Interviewer: The target is toxin RelE from Bacteroidota: MVREIIFFETHFIEFYQKQNAKVKGKIQYVFELLKQVDRVPEKFLKHLTGSNGLYEIRIDYQSNIYRIFCCFDQGKLVVLFNGFQKKT

The starting antibody Fv is: VH: QITLKESGPTLVKPTQTLTLTCSFSGFSLTTKRLGVGWIRQPPGKALEWLALIYSTGSKYHTTSLKTRLTISKDTSKNQVVLTMTNMDPVDTATYYCARNIITEIGNSYVLDIWGQGTTVTVSS VL: ELVLTQPPSVSAAPGQKVTISCSGSSSEFEDGYASWYQQLPGTAPKLLIYDNDERPSGIPDRFSGSKSGTSATLGITGLQTGDEADYYCGTLDPDSPEHVFGGGTELTVL

Structure prediction before any mutation:
Amino acid sequence: MVREIIFFETHFIEFYQKQNAKVKGKIQYVFELLKQVDRVPEKFLKHLTGSNGLYEIRIDYQSNIYRIFCCFDQGKLVVLFNGFQKKT
Amino acid sequence: QITLKESGPTLVKPTQTLTLTCSFSGFSLTTKRLGVGWIRQPPGKALEWLALIYSTGSKYHTTSLKTRLTISKDTSKNQVVLTMTNMDPVDTATYYCARNIITEIGNSYVLDIWGQGTTVTVSS
Amino acid sequence: ELVLTQPPSVSAAPGQKVTISCSGSSSEFEDGYASWYQQLPGTAPKLLIYDNDERPSGIPDRFSGSKSGTSATLGITGLQTGDEADYYCGTLDPDSPEHVFGGGTELTVL
Repeated sequence: MVREIIFFETHFIEFYQKQNAKVKGKIQYVFELLKQVDRVPEKFLKHLTGSNGLYEIRIDYQSNIYRIFCCFDQGKLVVLFNGFQKKT
Repeated sequence: QITLKESGPTLVKPTQTLTLTCSFSGFSLTTKRLGVGWIRQPPGKALEWLALIYSTGSKYHTTSLKTRLTISKDTSKNQVVLTMTNMDPVDTATYYCARNIITEIGNSYVLDIWGQGTTVTVSS
Repeated sequence: ELVLTQPPSVSAAPGQKVTISCSGSSSEFEDGYASWYQQLPGTAPKLLIYDNDERPSGIPDRFSGSKSGTSATLGITGLQTGDEADYYCGTLDPDSPEHVFGGGTELTVL
């Protein structure tokens, strides 16, 4: 059974639509893993220590770091909002 | 035993649309970590990946041919269909379908079982 | 876009060892996984190595793989005339995401 991904309001979708094709592709790659794999590598999905069930989807592209915040609700992955782009 | 077999026309005229069907057995596209992809190989040349559909329904196409390719599945028939529009003599190749898996250890993507291939010639 | 580069040909005598290199054009390949495919003359490709160094069931241990940085290597020991084939490295480029193959290496056993 594949994992369902749902989006809270429009926060992530608005962020996604602003990204270039390469970043969109990386997001698609990580989301495909999240749909199909029970234990996603920590480099892509990390539990935020001290949070009550908050997770961070992590995507590195060139010098930019993308963080996408999410949680699990009844086996579904709920994407909450975009994280911040960190310049190196 | 897992098998895949390509079927479709062997001769197509320029500008026509090619439709190829991959019929497979021994697995189902209702199982996670599974997909079916299409790869072609022009005579004497390298392999070129074309498209892929996963059990999730997610579809991916090579960027250079994205506007010409459509991929779909019929899970009840164990079939995947590739359509390629506006065929040209440079599209003459052997077309393979292959099972894609996401590996358990590396979570990487590989084409583990291939069909025998079907040769498609594009000529006037 | 990620390009995988292989030597066009290699050769060695029966019983010898050969290696085939696969170099990625970008740092994306450093964190990626390499696969290797064997294509015997007139046949479909067959998966030989996955996850850099894993062998599918039925592949003899004289075939081996490794990867370091942006370079992957296929090793073949105890060469046999039946090993004459084209060998392709492959990976998934996460940027699109797309499967990418190298240009292929023709192995001749002399």

Designer: All structures, and all verdicts on whether binding rises, falls or holds, are computed rather than measured.

Interviewer: Numbering each chain sequentially, what do VH Tyr54Leu, VL Leu92Phe and VL Pro97Asn do?

Designer: They are predicted to stabilize the complex greatly, and this mutant becomes the working design. VL Asn97 replaces proline's packing against target Gly25 and Tyr29 with a hydrogen bond to the Gly25 backbone. VL Phe92 meets target Tyr29 as leucine did, perhaps fitting better ring against ring. VH Leu54 keeps tyrosine's contact with target Glu32 but drops Gln36. No single change can take the credit.

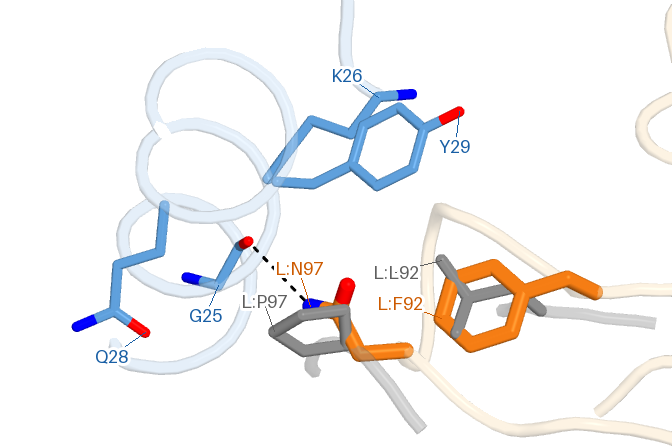
VL Pro97Asn and Leu92Phe near target Gly25 and Tyr29, with old side chains gray, new ones orange and target residues blue. Only one of the repeated predictions is pictured each time, with dashes for its possible hydrogen bonds; the text goes by what most predictions agree on, which may be fewer bonds.

Interviewer: What about VH Leu34Asn with VL Asp95Ser?

Designer: The pair comes out ahead in the prediction and is carried forward. VL Ser95 rests against target Lys22 and Lys26, giving up aspartate's salt bridge to Lys26, which VL Glu28 takes over. VH residue 34 only grazes target Gln36 either way, so its contribution is unclear.

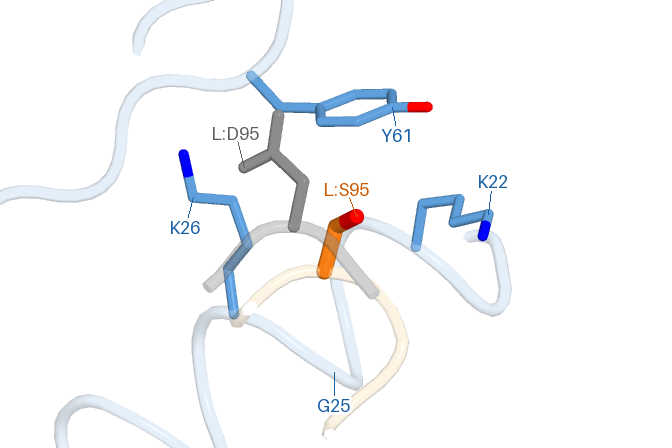
VL Asp95Ser beside target Lys22, Lys26 and Tyr61.

Interviewer: And VH Ser55Ala, Ser58Gly and Tyr109Thr?

Designer: These are predicted to destabilize the complex severely, leaving no reliable bound model. In the working design, VH Ser55 and Ser58 hydrogen-bond to target Gln36 and Glu32 respectively, and VH Tyr109 lies against target Tyr29. Removing both serine hydroxyls and the ring probably strips away too much.

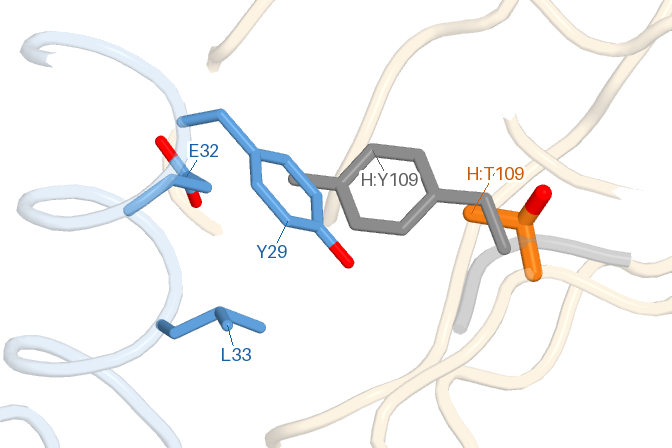
VH Tyr109Thr near target Tyr29, Glu32 and Leu33.

Interviewer: How do VH Leu54Gln, VH Asn107Gly and VL Pro94Glu fare?

Designer: They come out about level in the prediction, so the working design stays. VH Gly107 keeps the backbone hydrogen bond to target Tyr29 but loses packing against Leu33, Val37 and Pro41. New polar contacts may compensate: VH Gln54 bonds to target Gln36, and VL Glu94 forms a salt bridge with target Lys26.

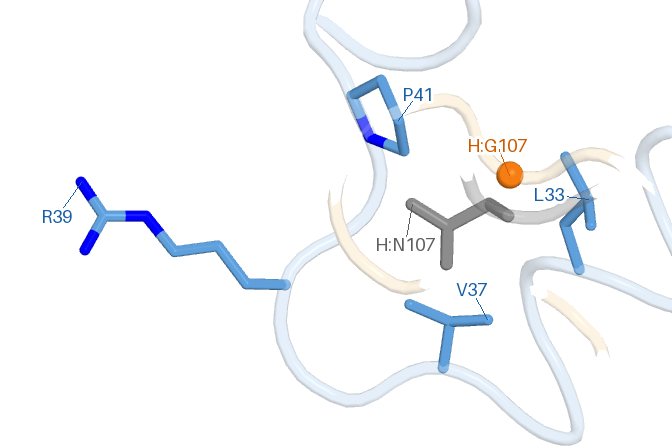
VH Asn107Gly near target Leu33, Val37 and Pro41.

Interviewer: What happens with VH Ser55Asn, VH Ser108Phe and VL Ser95Tyr?

Designer: Predicted stability hardly moves, and none is kept. VH Asn55 preserves the hydrogen bond to target Gln36. VH Phe108 covers target Tyr29, Glu32 and Leu33, where serine made little contact, and VL Tyr95 adds target Tyr61. Packing lost elsewhere, against target Gln36 and Leu33, may cancel these gains.

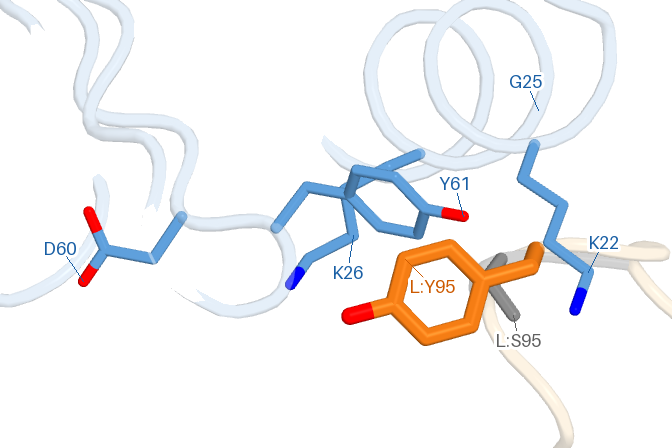
VL Ser95Tyr beside target Lys22, Lys26 and Tyr61.

Interviewer: And VH Lys32Ser with VH Asn107Gln?

Designer: This mutant is predicted to stabilize the complex and becomes the working design. VH Ser32 trades lysine's salt bridge with target Asp38 for a hydrogen bond to the target's Met1 backbone. VH Gln107 retains target Tyr29, Leu33 and Pro41 but loses Val37. These exchanges do not clearly explain the gain.

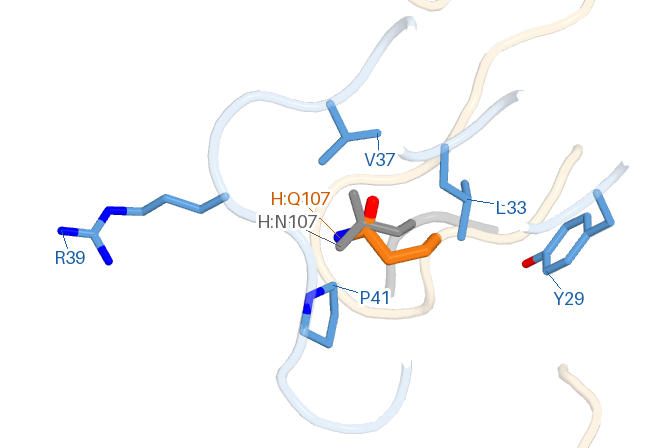
VH Asn107Gln among target Tyr29, Leu33, Val37 and Pro41.

Interviewer: What of VH Thr56Tyr, VH Tyr60Arg and VL Pro94Asp?

Designer: They come out far behind in the prediction, with no dependable placement on the target. VH Thr56 normally hydrogen-bonds to target Glu32 and sits against Lys35 and Gln36, where a bulky ring may not fit. VL Pro94's packing against target Tyr29 is also at risk, and VH Tyr60, though peripheral, could matter too.

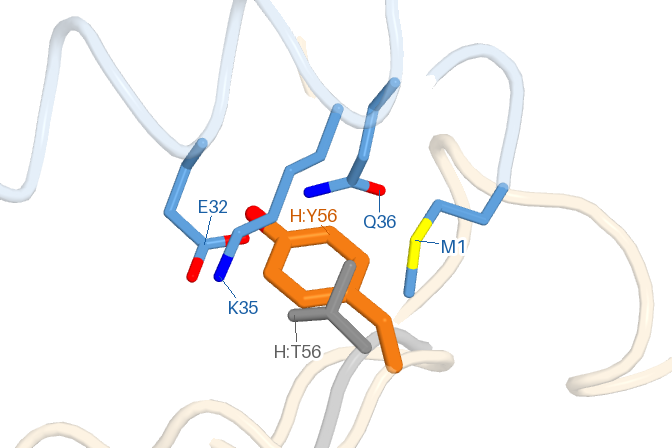
VH Thr56Tyr, overlaid on the working design's pose, near target Glu32, Lys35 and Gln36.

Interviewer: How about VH Ser32Asn, VH Arg33His and VL Ser95Asn?

Designer: They are predicted to destabilize the complex greatly. Yet both VH positions keep their contacts across target Met1, Gln36 and Val37. VL Asn95 bonds to the target's Lys22 backbone but leaves Lys26, which also loses its salt bridge to VL Glu28. The contacts do not account for so large a drop.

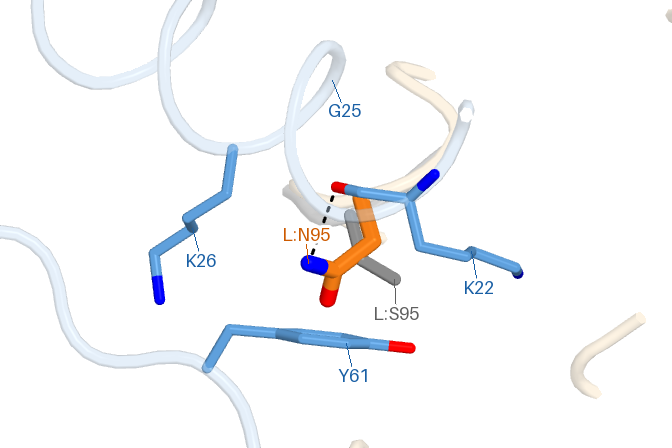
VL Ser95Asn beside target Lys22, Lys26 and Tyr61.

Interviewer: And VH Tyr60Asn, VH Gln107Leu and VL Ser95Asp?

Designer: The prediction puts this mutant far behind. VH Asn60 loses tyrosine's faint contact with target Gln28 and Glu32, while VH Leu107 adds target Val37. VL Asp95 takes the salt bridge to target Lys26 back from VL Glu28, and VL Asn97 switches from target Gly25 to Gln28. That VL rearrangement may be costly, though it is not isolated.

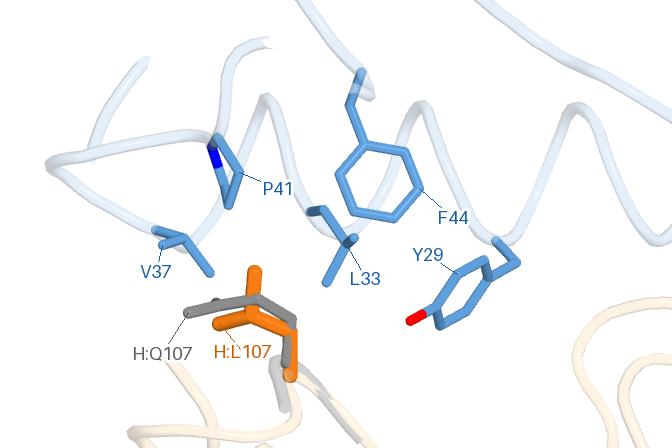
VH Gln107Leu among target Tyr29, Leu33, Val37 and Pro41.

Interviewer: What do VH Ser32Asp and VL Asn97Ser do?

Designer: They leave predicted stability about unchanged and are not adopted. VH Asp32 bonds to the target backbone at Val2 as well as Met1, while the shorter VL Ser97 loses the bond to target Gly25. One may offset the other.

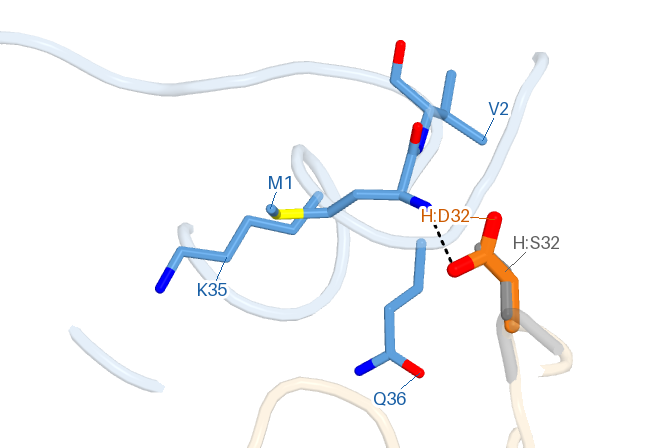
VH Ser32Asp near target Met1, Val2 and Gln36.

Interviewer: And VH Ser32Gln with VH Gly106Leu?

Designer: That pair is predicted to destabilize the complex. VH Gln32 touches target Val2 and Gln36 but lacks serine's bond to Met1. VH Leu106 finds no lasting partner where glycine brushed target Tyr29, so it may restrict the loop for no return.

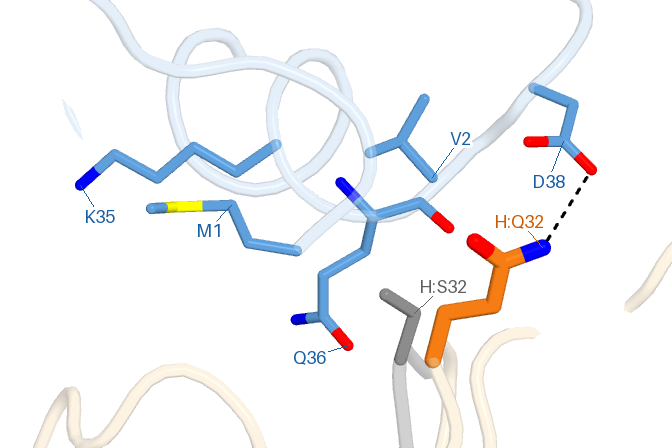
VH Ser32Gln near target Met1, Val2 and Gln36.

Interviewer: What about VH Gln107Asn with VL Ser95Phe?

Designer: It is roughly a tie in the prediction, and the working design stands. VH Asn107 holds target Tyr29 and Leu33 but loses Pro41. VL Phe95 keeps target Lys22 and Lys26 and adds Tyr61, so a ring again seems tolerated without evident benefit.

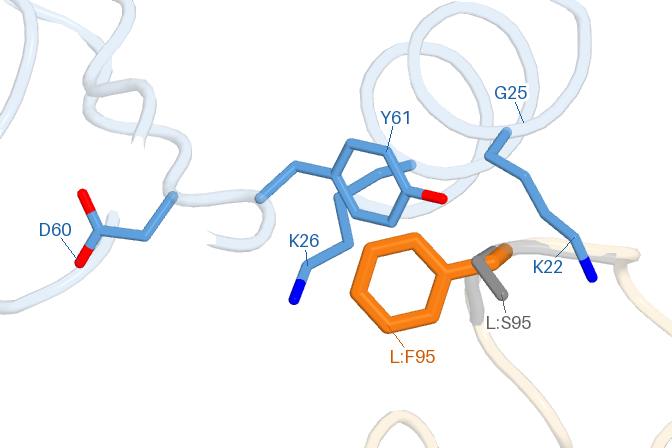
VL Ser95Phe beside target Lys22, Lys26 and Tyr61.

Interviewer: How do VH Arg33Phe and Ser55Ile fare?

Designer: They fall far behind in the prediction, and no trustworthy complex emerges. In the working design, VH Arg33 makes a backbone hydrogen bond to target Gln36 and leans on Val37, while VH Ser55 also bonds to that glutamine. Isoleucine's side chain cannot do so, and two hydrophobic groups may suit this polar spot poorly.

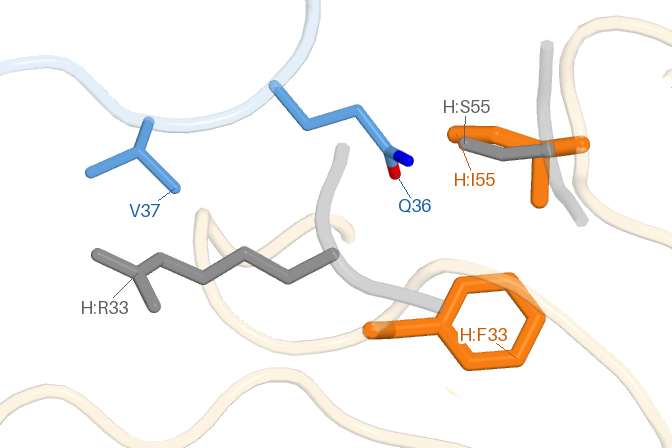
VH Arg33Phe and Ser55Ile, overlaid on the working design's pose, beside target Gln36 and Val37.

Interviewer: And VL Phe92Asn with VL Ser95Val?

Designer: This mutant comes out behind in the prediction. VL Asn92 scarcely reaches target Tyr29, and VL Val95 exchanges target Lys26 for Tyr61. Losing phenylalanine's aromatic packing against Tyr29 is a plausible cause.

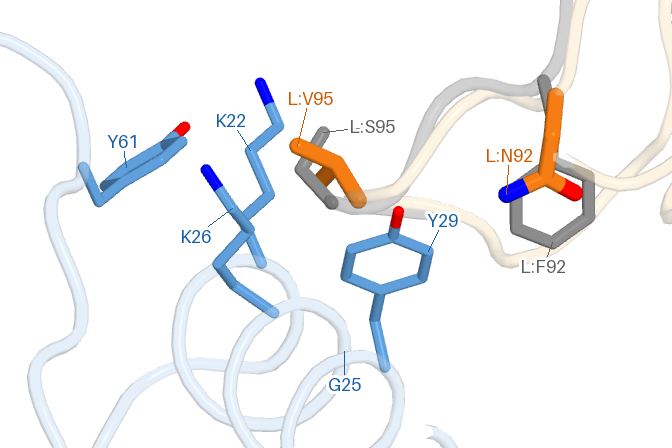
VL Ser95Val and Phe92Asn near target Lys22, Lys26, Tyr29 and Tyr61.

Interviewer: What happens with VH Thr56Asn, VH Gly106Asn and VL Pro94Met?

Designer: Together they are predicted to destabilize the complex. VH Asn56 still bonds to target Glu32 and adds a bond to Gln36, VL Met94 preserves proline's contacts, and VH residue 106 stays marginal. The cost may lie elsewhere, as VH Ser32 loses its bond to target Met1 and VL Glu28 its salt bridge to target Lys26.

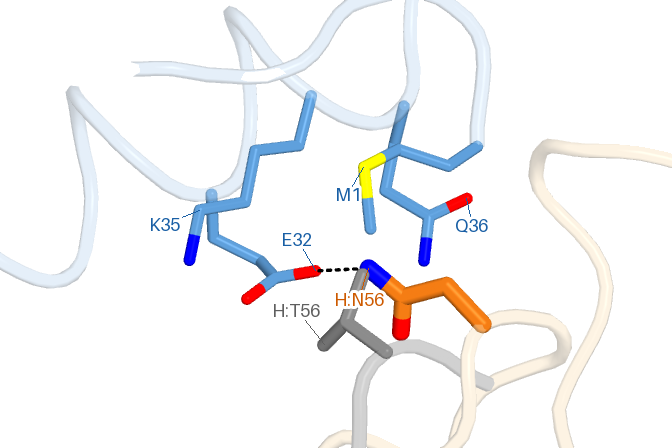
VH Thr56Asn near target Met1, Glu32, Lys35 and Gln36.

Interviewer: How about VH Ser32Lys with VH Gln107Leu?

Designer: They come out about even in the prediction and are not kept. VH Lys32 regains the salt bridge to target Asp38 in place of the Met1 hydrogen bond, and VH Leu107 extends its packing to target Val37 and Phe44. This suggests that leucine alone does not explain the earlier drop involving it.

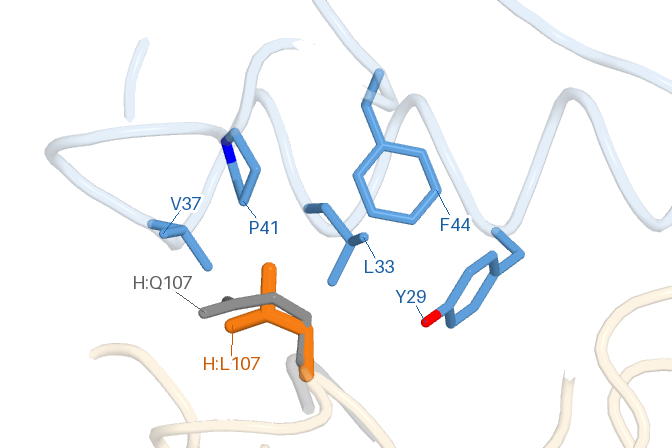
VH Gln107Leu among target Leu33, Val37, Pro41 and Phe44.

Interviewer: And VH Arg33Trp, VH Tyr60Arg and VL Asn97Ser?

Designer: They are predicted to destabilize the complex sharply, leaving the bound arrangement uncertain. VL Ser97 is tolerated in an earlier mutant despite losing the bond to target Gly25, so suspicion falls on VH. Tryptophan may fit poorly where arginine meets target Gln36 and Val37, or VH Tyr60 may matter more than its slight contacts suggest.

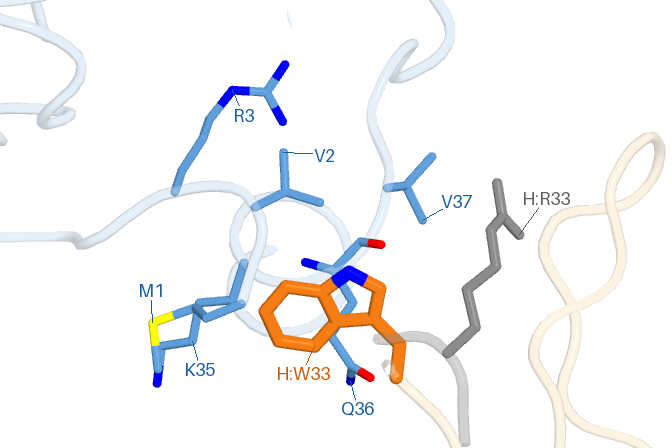
VH Arg33Trp, overlaid on the working design's pose, near target Val2, Gln36 and Val37.

Interviewer: Which design ranks best overall?

Designer: The one with VH Lys32Ser, Leu34Asn, Tyr54Leu and Asn107Gln, plus VL Leu92Phe, Asp95Ser and Pro97Asn. It comes out far ahead of the start in the prediction, with a confidently modelled interface: VH: QITLKESGPTLVKPTQTLTLTCSFSGFSLTTSRNGVGWIRQPPGKALEWLALILSTGSKYHTTSLKTRLTISKDTSKNQVVLTMTNMDPVDTATYYCARNIITEIGQSYVLDIWGQGTTVTVSS VL: ELVLTQPPSVSAAPGQKVTISCSGSSSEFEDGYASWYQQLPGTAPKLLIYDNDERPSGIPDRFSGSKSGTSATLGITGLQTGDEADYYCGTFDPSSNEHVFGGGTELTVL

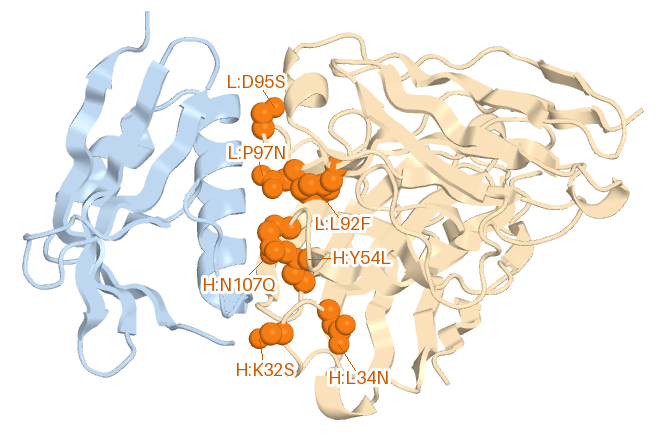
The whole final complex, with the target pale blue, the binder pale orange and side chains differing from the start as orange spheres.

Interviewer: So what does this target want from a binder?

Designer: The predictions favor surrounding target Tyr29 with rings: VH Tyr109, VL Phe92 and VL Pro94. They favor small hydrogen-bonding side chains at VH 55, 56 and 58 for target Glu32 and Gln36, with VH Arg33 beside target Val37 and hydrophobic VH Ile102 against target Leu33. Around target Gly25 and Lys26, they favor acidic VL Glu28 with neutral VL Ser95 and Asn97. VH 32 accepts serine, aspartate or lysine in the combinations seen, and VH 107 is also permissive, probably because it bonds through its backbone.

Since the changes come in groups, individual blame is uncertain. Still, the predictions argue against aromatics at VH 33, replacing VH Tyr60 or Gly106, shrinking the aromatic partners of target Tyr29, and putting bulky or nonpolar side chains in place of the small polar cluster in VH.